User: The target is a MutT/NUDIX family protein from Paracoccus: MTQDQAAGAPETAPCHSASFHGAKLLLIHDGALLTALRDNFPHIPFPHHWDLPGGGREGGESPVACARRELFEEFGLDLAPARMTGRSYPAVGAPGQVSWFFRGEITAAEIAAIRFGEEGECWQMMPIADYLAHPKAVPHFKTRVRDALGL
The starting minibinder, 92 residues long, is: MTISEVLKKILKEDPDPDDVESKEGYPKFKFTDDEGREGYLHLWNEDDSDDPDDVDGVYAQVSYKDDKGNVVYEIEKLTKEEAKKHLKYLKR

Structure prediction before any mutation:
């Protein structure tokens, strides 16, 4: 079951009891999606695949707080909650939990200000069509991108 | 080693689910292949079902470094029958 919540409102989700596992961001500019290339290590899932910003929940943080913390850590960007629209999905790999995906628009100035962190090999604004067709984009994130765009 | 061979090795070793590492929500198993190379298997369930016993969307990744130092990986969807053998690692 998916649930929608505006990112600028306090999280209230009385219709689901599952805790959330993590949060990802679908950040778009001019038809392109902010992506990062996962490190090429054999001990991680999806080595050297194109990933979305985000990561696992820490402490007692809300989904919005999780997404914002990960975005800042990975890209040096801070996106106001009012610019984010979230939806939860059953988590892959963590049955009984949900993952949150937040759609947002970013500006050319924000892209120019990116300070890429230590995790991952590189980043790019990847045209959405290229991401969806990419053989090394994480497969279940393609489904989330399609859903966010009404495809 | 094929994903099937690694899965059989894990079943034989029968690690305690409480001791199995989880990375990004994915159970992770270390193995050594026939040539002494260290590798990893990750499991996950891509099924959007709320039923924790549903195994229709279970996948495995096997990954290791080859003799040239390149990371090699394979990802395969498990049959329902094979996935059920590993169900204890896919529950939370």
């Amino acid at each position: 079951m998916t649930q929608d919540q505006a990112a600028g409102a306090p999280e209230t989700a009385p219709c689901h009891s599952a805790s959330f596992h993590g949060a990802k961001l679908l950040l778009i500019h001019d038809g392109a999606l902010l992506t990062a290339l996962r490190d090429n290590f054999p001990h991680i899932p999806f080595p050297h695949h194109w990933d979305l910003p985000g990561g696992g929940r820490e402490g007692g943080e809300s989904p919005v707080a999780c997404a914002r913390r990960e975005l800042f850590e990975e890209f040096g960007l801070d996106l106001a909650p009012a610019r984010m629209t979230g939806r939860s999905y059953p988590a892959v790999g963590a049955p009984g939990q949900v993952s949150w995906f937040f759609r947002g628009e970013i500006t050319a100035a924000e892209i120019a200000a990116i300070r890429f962190g230590e995790e991952g090999e590189c980043w790019q604004m990847m045209p959405i069509a290229d991401y969806l067709a990419h053989p090394k984009a994480v497969p279940h994130f393609k489904t989330r991108v399609r859903d966010a765009l009404g495809l | 080693m094929t994903i099937s061979e690694v899965l059989k090795k894990i079943l034989k070793e029968d690690p305690d689910p409480d001791d199995v590492e989880s990375k990004e929500g994915y159970p992770k198993f270390k193995f050594t292949d026939d040539e002494g190379r260290e590798g990893y298997l990750h499991l996950w369930n891509e099924d959007d079902s709320d039923d924790p016993d549903d195994v229709d969307g279970v996948y495995a990744q096997v990954s290791y470094k080859d003799d040239k130092g390149n990371v090699v990986y394979e990802i395969e969807k498990l049959t329902k029958e094979e996935a059920k053998k590993h169900l204890k690692y896919l529950k939370r």
Where do they meet?

Expert: The binder's strands and loops lie against target loops, chiefly Asn40 to Pro47 and Val92 to Pro95, which offer rings and backbone groups. Nothing here is measured in a lab: every structure and outcome is a computed prediction.

User: All edits are to the binder, and the starting design is the first running best. Would p.Pro27Lys with p.Tyr73Gln bind less well?

Expert: Yes, far less well, the model predicts. Strand residue Tyr73 originally rests against target Pro47 and His49, while Pro27 grazes target Gly93. The variant cannot be placed reliably, so contacts cannot show which edit matters.

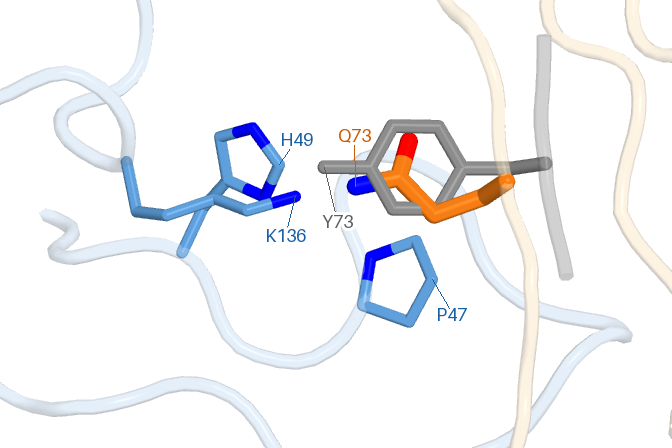
Binder p.Tyr73Gln near target Pro47, His49 and Lys136, with the old side chain gray, the new one orange and target residues blue. Dashes in these pictures mark polar contacts in a single prediction; the description keeps to bonds found in a majority of the models.

User: What do p.Glu24Tyr, p.Glu46Asp and p.Val71Ala do to complex formation?

Expert: It is predicted to be strongly disfavoured, with no dependable binding arrangement. Tyrosine cannot keep loop residue Glu24's salt bridge to target Arg38, and alanine offers less surface than Val71 to target Asn40, Phe41, Pro42 and Pro47. Either could matter; Glu46 makes only marginal contact.

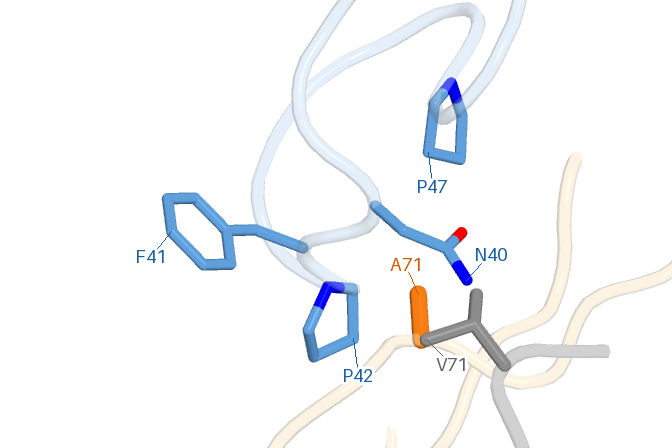
Binder p.Val71Ala near target Asn40, Phe41, Pro42 and Pro47.

User: With p.Ser63Gln, p.Tyr64Phe and p.Arg92Tyr, would the binder hold on more firmly?

Expert: No, the predicted hold is much weaker, and its position uncertain. Strand residue Ser63 hydrogen-bonds to the backbone of target Pro42, where longer glutamine may fit poorly. But Tyr64 also brushes that proline, and Arg92 meets target Pro95, so the cause stays open.

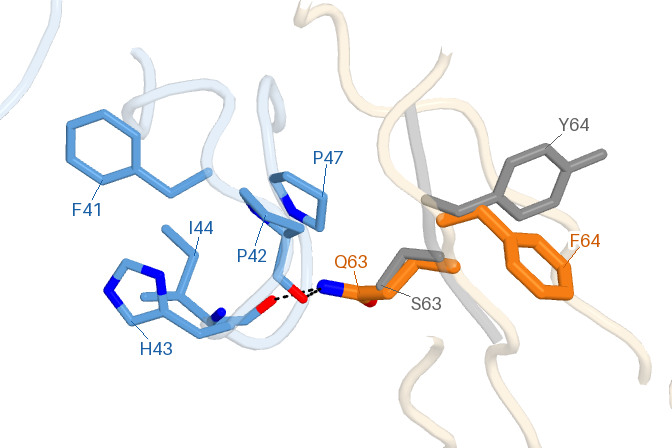
Binder p.Ser63Gln and p.Tyr64Phe near target Phe41, Pro42 and His43.

User: Is the variant with p.Tyr64His and p.Leu90Met worse at binding?

Expert: Yes, it is predicted to be far worse, with no convincing complex. Tyr64 only skims target Pro42, and loop residue Leu90 only skims target Pro95. Such light contacts do not explain the drop.

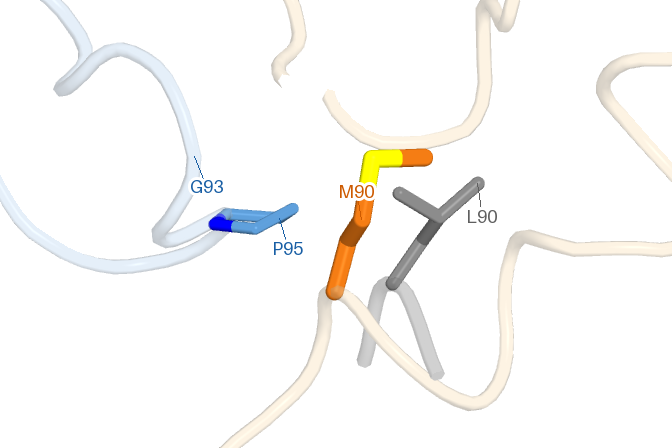
Binder p.Leu90Met near target Gly93 and Pro95.

User: Would p.Tyr40Arg with p.Leu90Val bind less well than the running best?

Expert: Yes, a large loss is predicted, and the docking is unreliable. Strand residue Tyr40 lays its ring against target Pro42 and His43, a fit that flexible, charged arginine may not reproduce. Shortening Leu90 could also contribute.

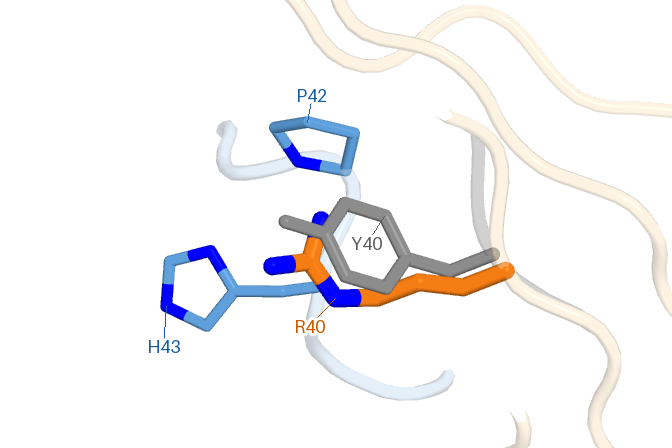
Binder p.Tyr40Arg, laid onto the earlier design's pose, near target Pro42 and His43.

User: How do p.Glu46Asp, p.Gln61Met and p.Tyr73Ser affect complex formation?

Expert: It is predicted to be favoured, and all three enter the running best. Asp46 settles against target His140. Strand residue 61 trades hydrogen bonds to the backbone of target Ile44 and Phe46 for nonpolar contact with that phenylalanine. Ser73 leaves target Pro47 and His49 and hydrogen-bonds to target Lys136.

Elsewhere, binder Tyr26 reaches target His140, Ile75 reaches target Pro139, and Asn45 pairs backbones with target Val92. The gain may reflect this broader seating rather than one edit.

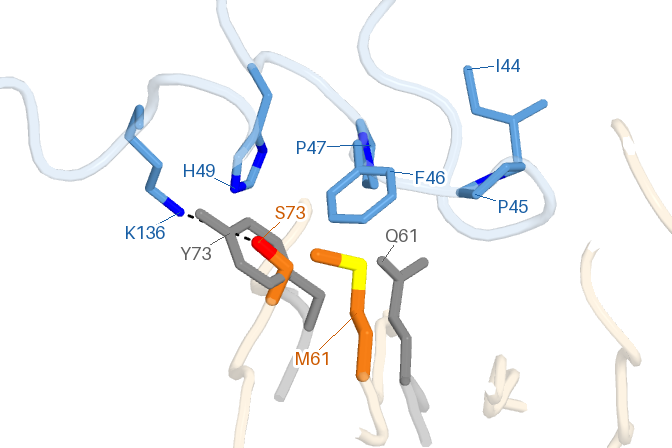
Binder p.Gln61Met and p.Tyr73Ser near target Ile44 to Pro47, His49 and Lys136.

User: Would p.Gly25Ala, p.Tyr26Phe and p.Ser63Ala give a firmer hold?

Expert: No, a far looser one is predicted. Ala25 adds contact with target His21 and Gly93, but two hydroxyls disappear: Tyr26's, bonded to target His140, and Ser63's, bonded to the backbone of target Pro42. Binder Asn45 also loses its backbone pairing. The added nonpolar contact apparently cannot replace these bonds.

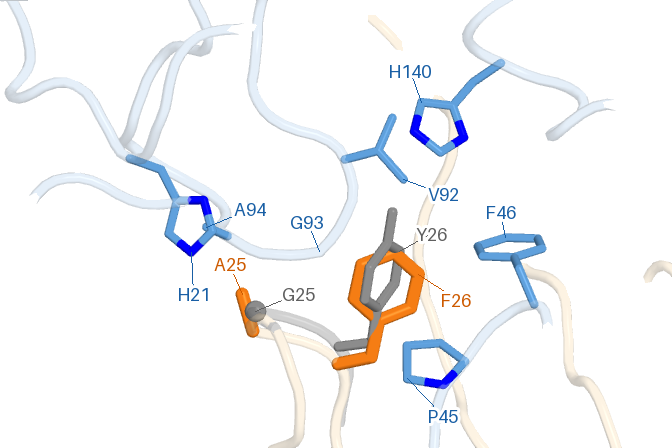
Binder p.Tyr26Phe and p.Gly25Ala near target His21, Pro45, Phe46, Val92, Gly93 and His140.

User: Is binding worse with p.Gly25Leu, p.His42Val and p.Trp44Ser?

Expert: Yes, much worse in the prediction, which finds no trustworthy arrangement. Two strand rings go: His42, against target Ile44 and Pro45, and Trp44, against target Phe46 and Val92. Smaller replacements probably leave those surfaces uncovered, while leucine may crowd the loop at 25.

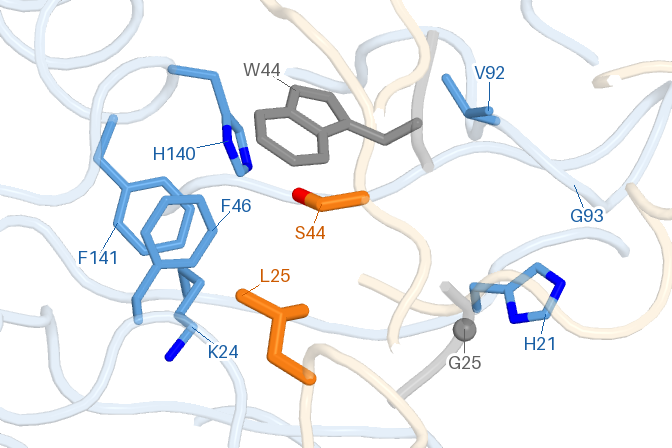
Binder p.Trp44Ser and p.Gly25Leu near target His21, Phe46, Val92 and Gly93.

User: Would p.His42Phe with p.Leu90Phe bind less well?

Expert: No, it is predicted to bind better and becomes the running best. Phe42 keeps target Ile44 and Pro45 and adds target His43, while Phe90 turns a glancing touch on target Pro95 into real contact. Aromatic faces suit proline rings, which may explain a gain despite Ser63 losing its hydrogen bond and Arg92 slipping from that same proline.

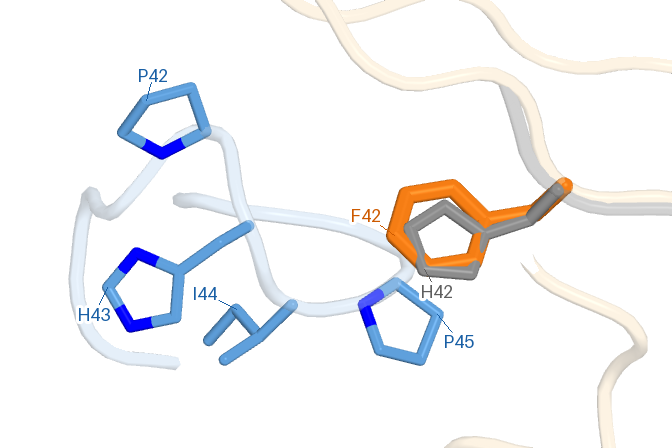
Binder p.His42Phe near target Pro42, His43, Ile44 and Pro45.

User: What happens to complex formation with p.Tyr26Phe, p.Phe42Ala and p.Asp48Asn?

Expert: It is predicted to be heavily disfavoured. Position 26 again loses target His140, Ala42 makes no lasting contact, and loop residue Asp48's salt bridge to target Arg144 becomes a neutral hydrogen bond. Binder Trp44 also leaves target His140. Each loss plausibly contributes.

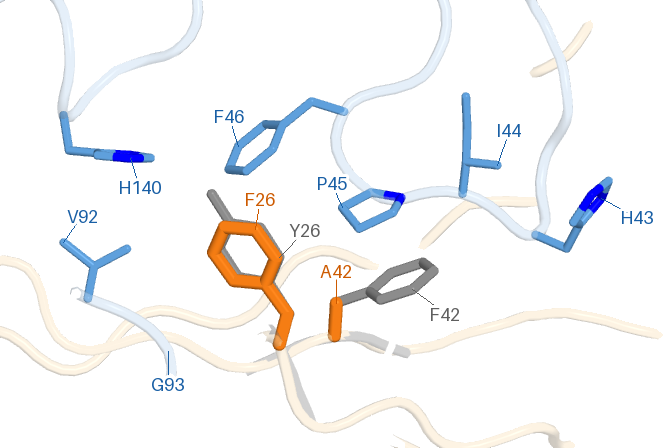
Binder p.Tyr26Phe and p.Phe42Ala near target His43 to Phe46, Val92 and His140.

User: Would the binder grip more firmly with p.Lys28Arg, p.Met61Tyr and p.Arg92Lys?

Expert: No, less firmly, according to the prediction. Arg28 keeps the hydrogen bond to the backbone of target His43 but loses lysine's snug fit against it. Tyr61 meets target Phe46 and Pro47 as methionine does, position 92 stays peripheral, and Ser63 regains its bond. These shifts give no clear explanation.

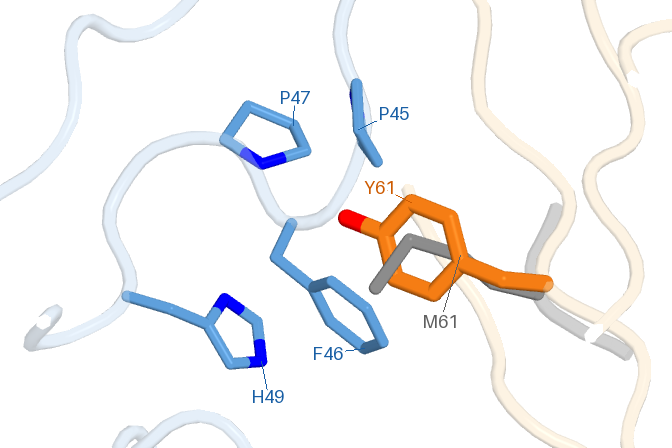
Binder p.Met61Tyr near target Pro45, Phe46, Pro47 and His49.

User: Is p.Phe42Leu with p.Lys65Leu worse at binding?

Expert: Yes, it is predicted to be far worse, without a credible placement. Valine, alanine and now leucine at 42 all accompany large losses, suggesting that target Ile44 and Pro45 prefer a flat ring. Still, replacing strand residue Lys65, which lies against target Pro42, could matter too.

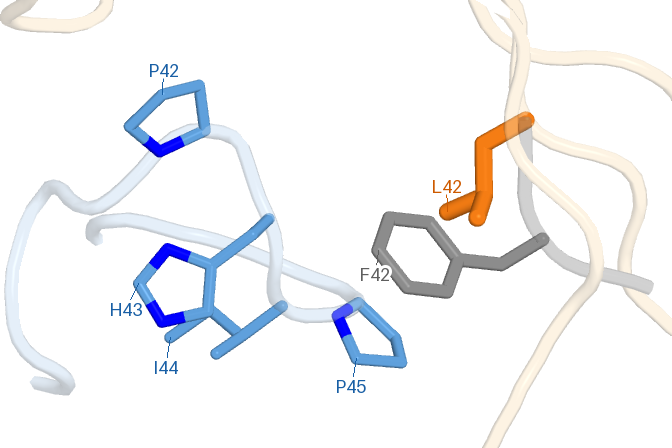
Binder p.Phe42Leu near target Pro42, His43, Ile44 and Pro45.

User: Would p.Lys23Phe with p.Phe90Leu bind less well?

Expert: No, about as well in the model, so the running best stays. Loop residue Phe23 covers target Ile44 and Pro45 as lysine does, while Leu90 withdraws from target Pro95. A backbone pairing between binder Tyr26 and target Gly93 replaces the one between binder Asn45 and target Val92. Phe90 may be dispensable, unless these changes compensate.

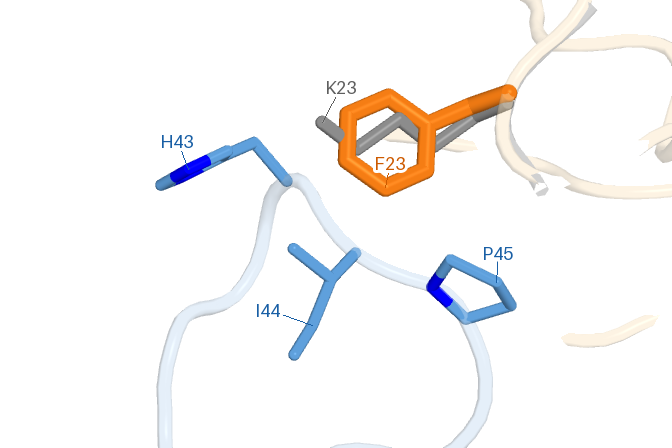
Binder p.Lys23Phe near target His43, Ile44 and Pro45.

User: How does complex formation respond to p.Asp50Tyr, p.Met61Gln and p.Arg92His?

Expert: It is predicted to be favoured, and the running best takes all three. Asp50 has no stable partner, whereas Tyr50 reaches from its loop to hydrogen-bond with the backbone of target Ala91 and Val92 and lean on target Pro95. His92 joins it at that proline. Restored Gln61 bonds to the backbone of target Ile44 and Phe46, and Ser63's bond returns. Satisfying exposed backbone groups probably helps, though no edit is isolated.

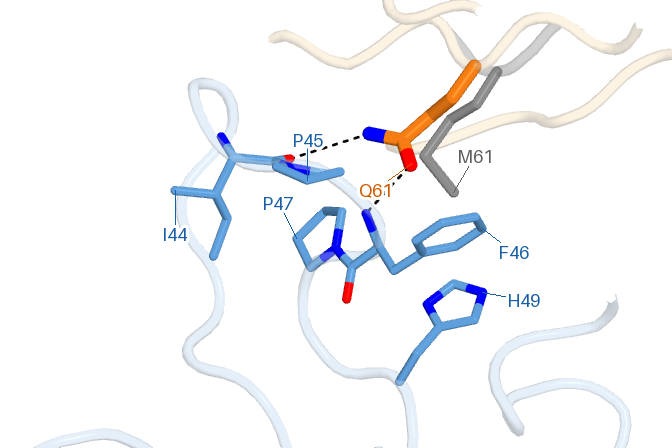
Binder p.Met61Gln near target Ile44, Pro45, Phe46 and Pro47.

User: Would p.Gly25Asn and p.Ser63Val tighten the hold?

Expert: No, it is predicted to loosen. Asn25 gains a hydrogen bond to target His21, and Val63 adds target Pro47 but cannot bond to the backbone of target Pro42. Binder Lys28 and Phe42 lose their fit against target His43, and Asn45 loses its backbone pairing. Despite new contacts elsewhere, the added bulk may unsettle the seating.

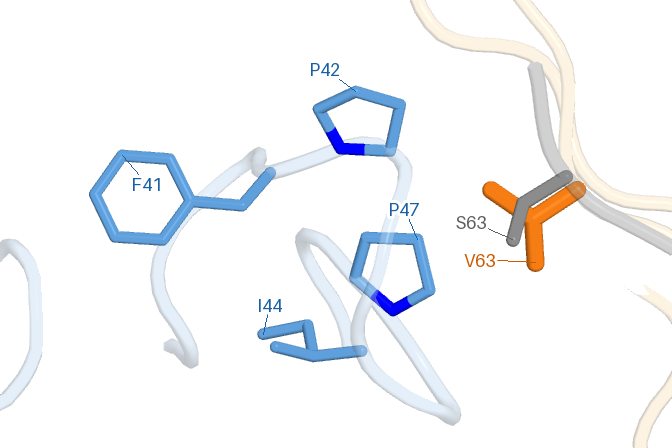
Binder p.Ser63Val near target Phe41, Pro42, Ile44 and Pro47.

User: Is binding worse with p.Tyr40Glu, p.Phe90Tyr and p.Lys91Ile?

Expert: Yes, far worse in the prediction, with the binder's position unresolved. As with arginine, a charged side chain replaces Tyr40's ring against target Pro42 and His43, a plausible cost. Phe90 contacts target Gly93 and Pro95, and Lys91 skirts the same loop, so those edits may contribute.

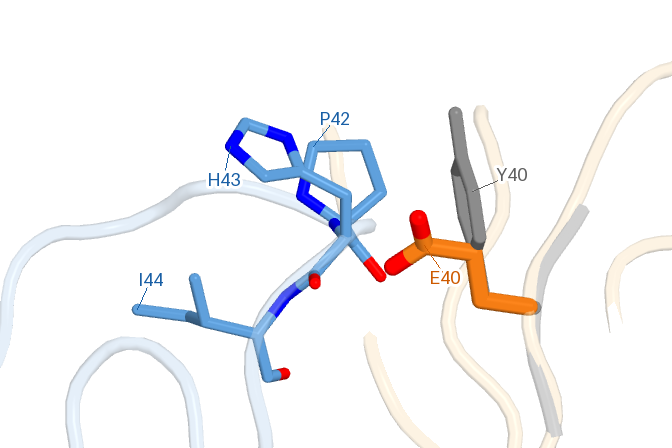
Binder p.Tyr40Glu, laid onto the earlier design's pose, near target Pro42, His43 and Ile44.

User: Which design is best overall?

Expert: The one from round fourteen, predicted to bind far better than the start, with a confidently modelled interface. It carries p.His42Phe, p.Glu46Asp, p.Asp50Tyr, p.Tyr73Ser, p.Leu90Phe and p.Arg92His, with Gln61 restored.

Its sequence is: MTISEVLKKILKEDPDPDDVESKEGYPKFKFTDDEGREGYLFLWNDDDSYDPDDVDGVYAQVSYKDDKGNVVSEIEKLTKEEAKKHLKYFKH

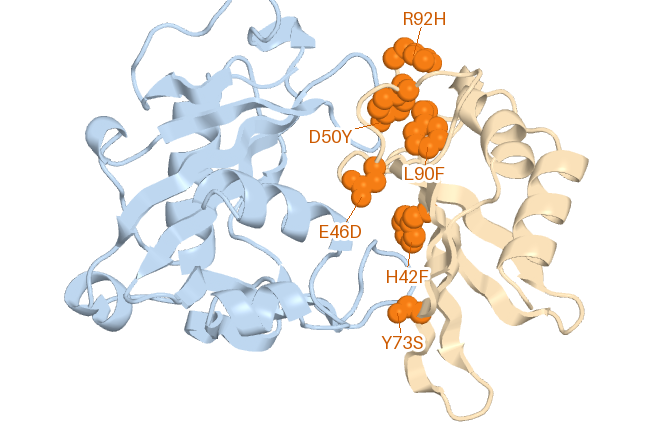
The whole final complex, with the target pale blue, the binder pale orange and side chains differing from the start as orange spheres.

User: What does this target want from a binder?

Expert: The predictions favour rings against its loops: binder Tyr40 and Phe42 along target Pro42 to Pro45, Trp44 on target Phe46 and Val92, and Tyr50, Phe90 and His92 around target Pro95, though leucine can serve at 90.

They also favour well-placed polar groups: binder Tyr26's hydroxyl to target His140, Glu24's charge to target Arg38, and Lys28, Tyr50, Gln61 and Ser63 to the target backbone. Methionine is also tolerated at 61.

Because the edits come in groups, the cautions are inferences. The predictions argue against charge at binder position 40, aliphatic side chains at 42, shrinking Trp44, enlarging Gly25, and removing the hydroxyls at 26 and 63.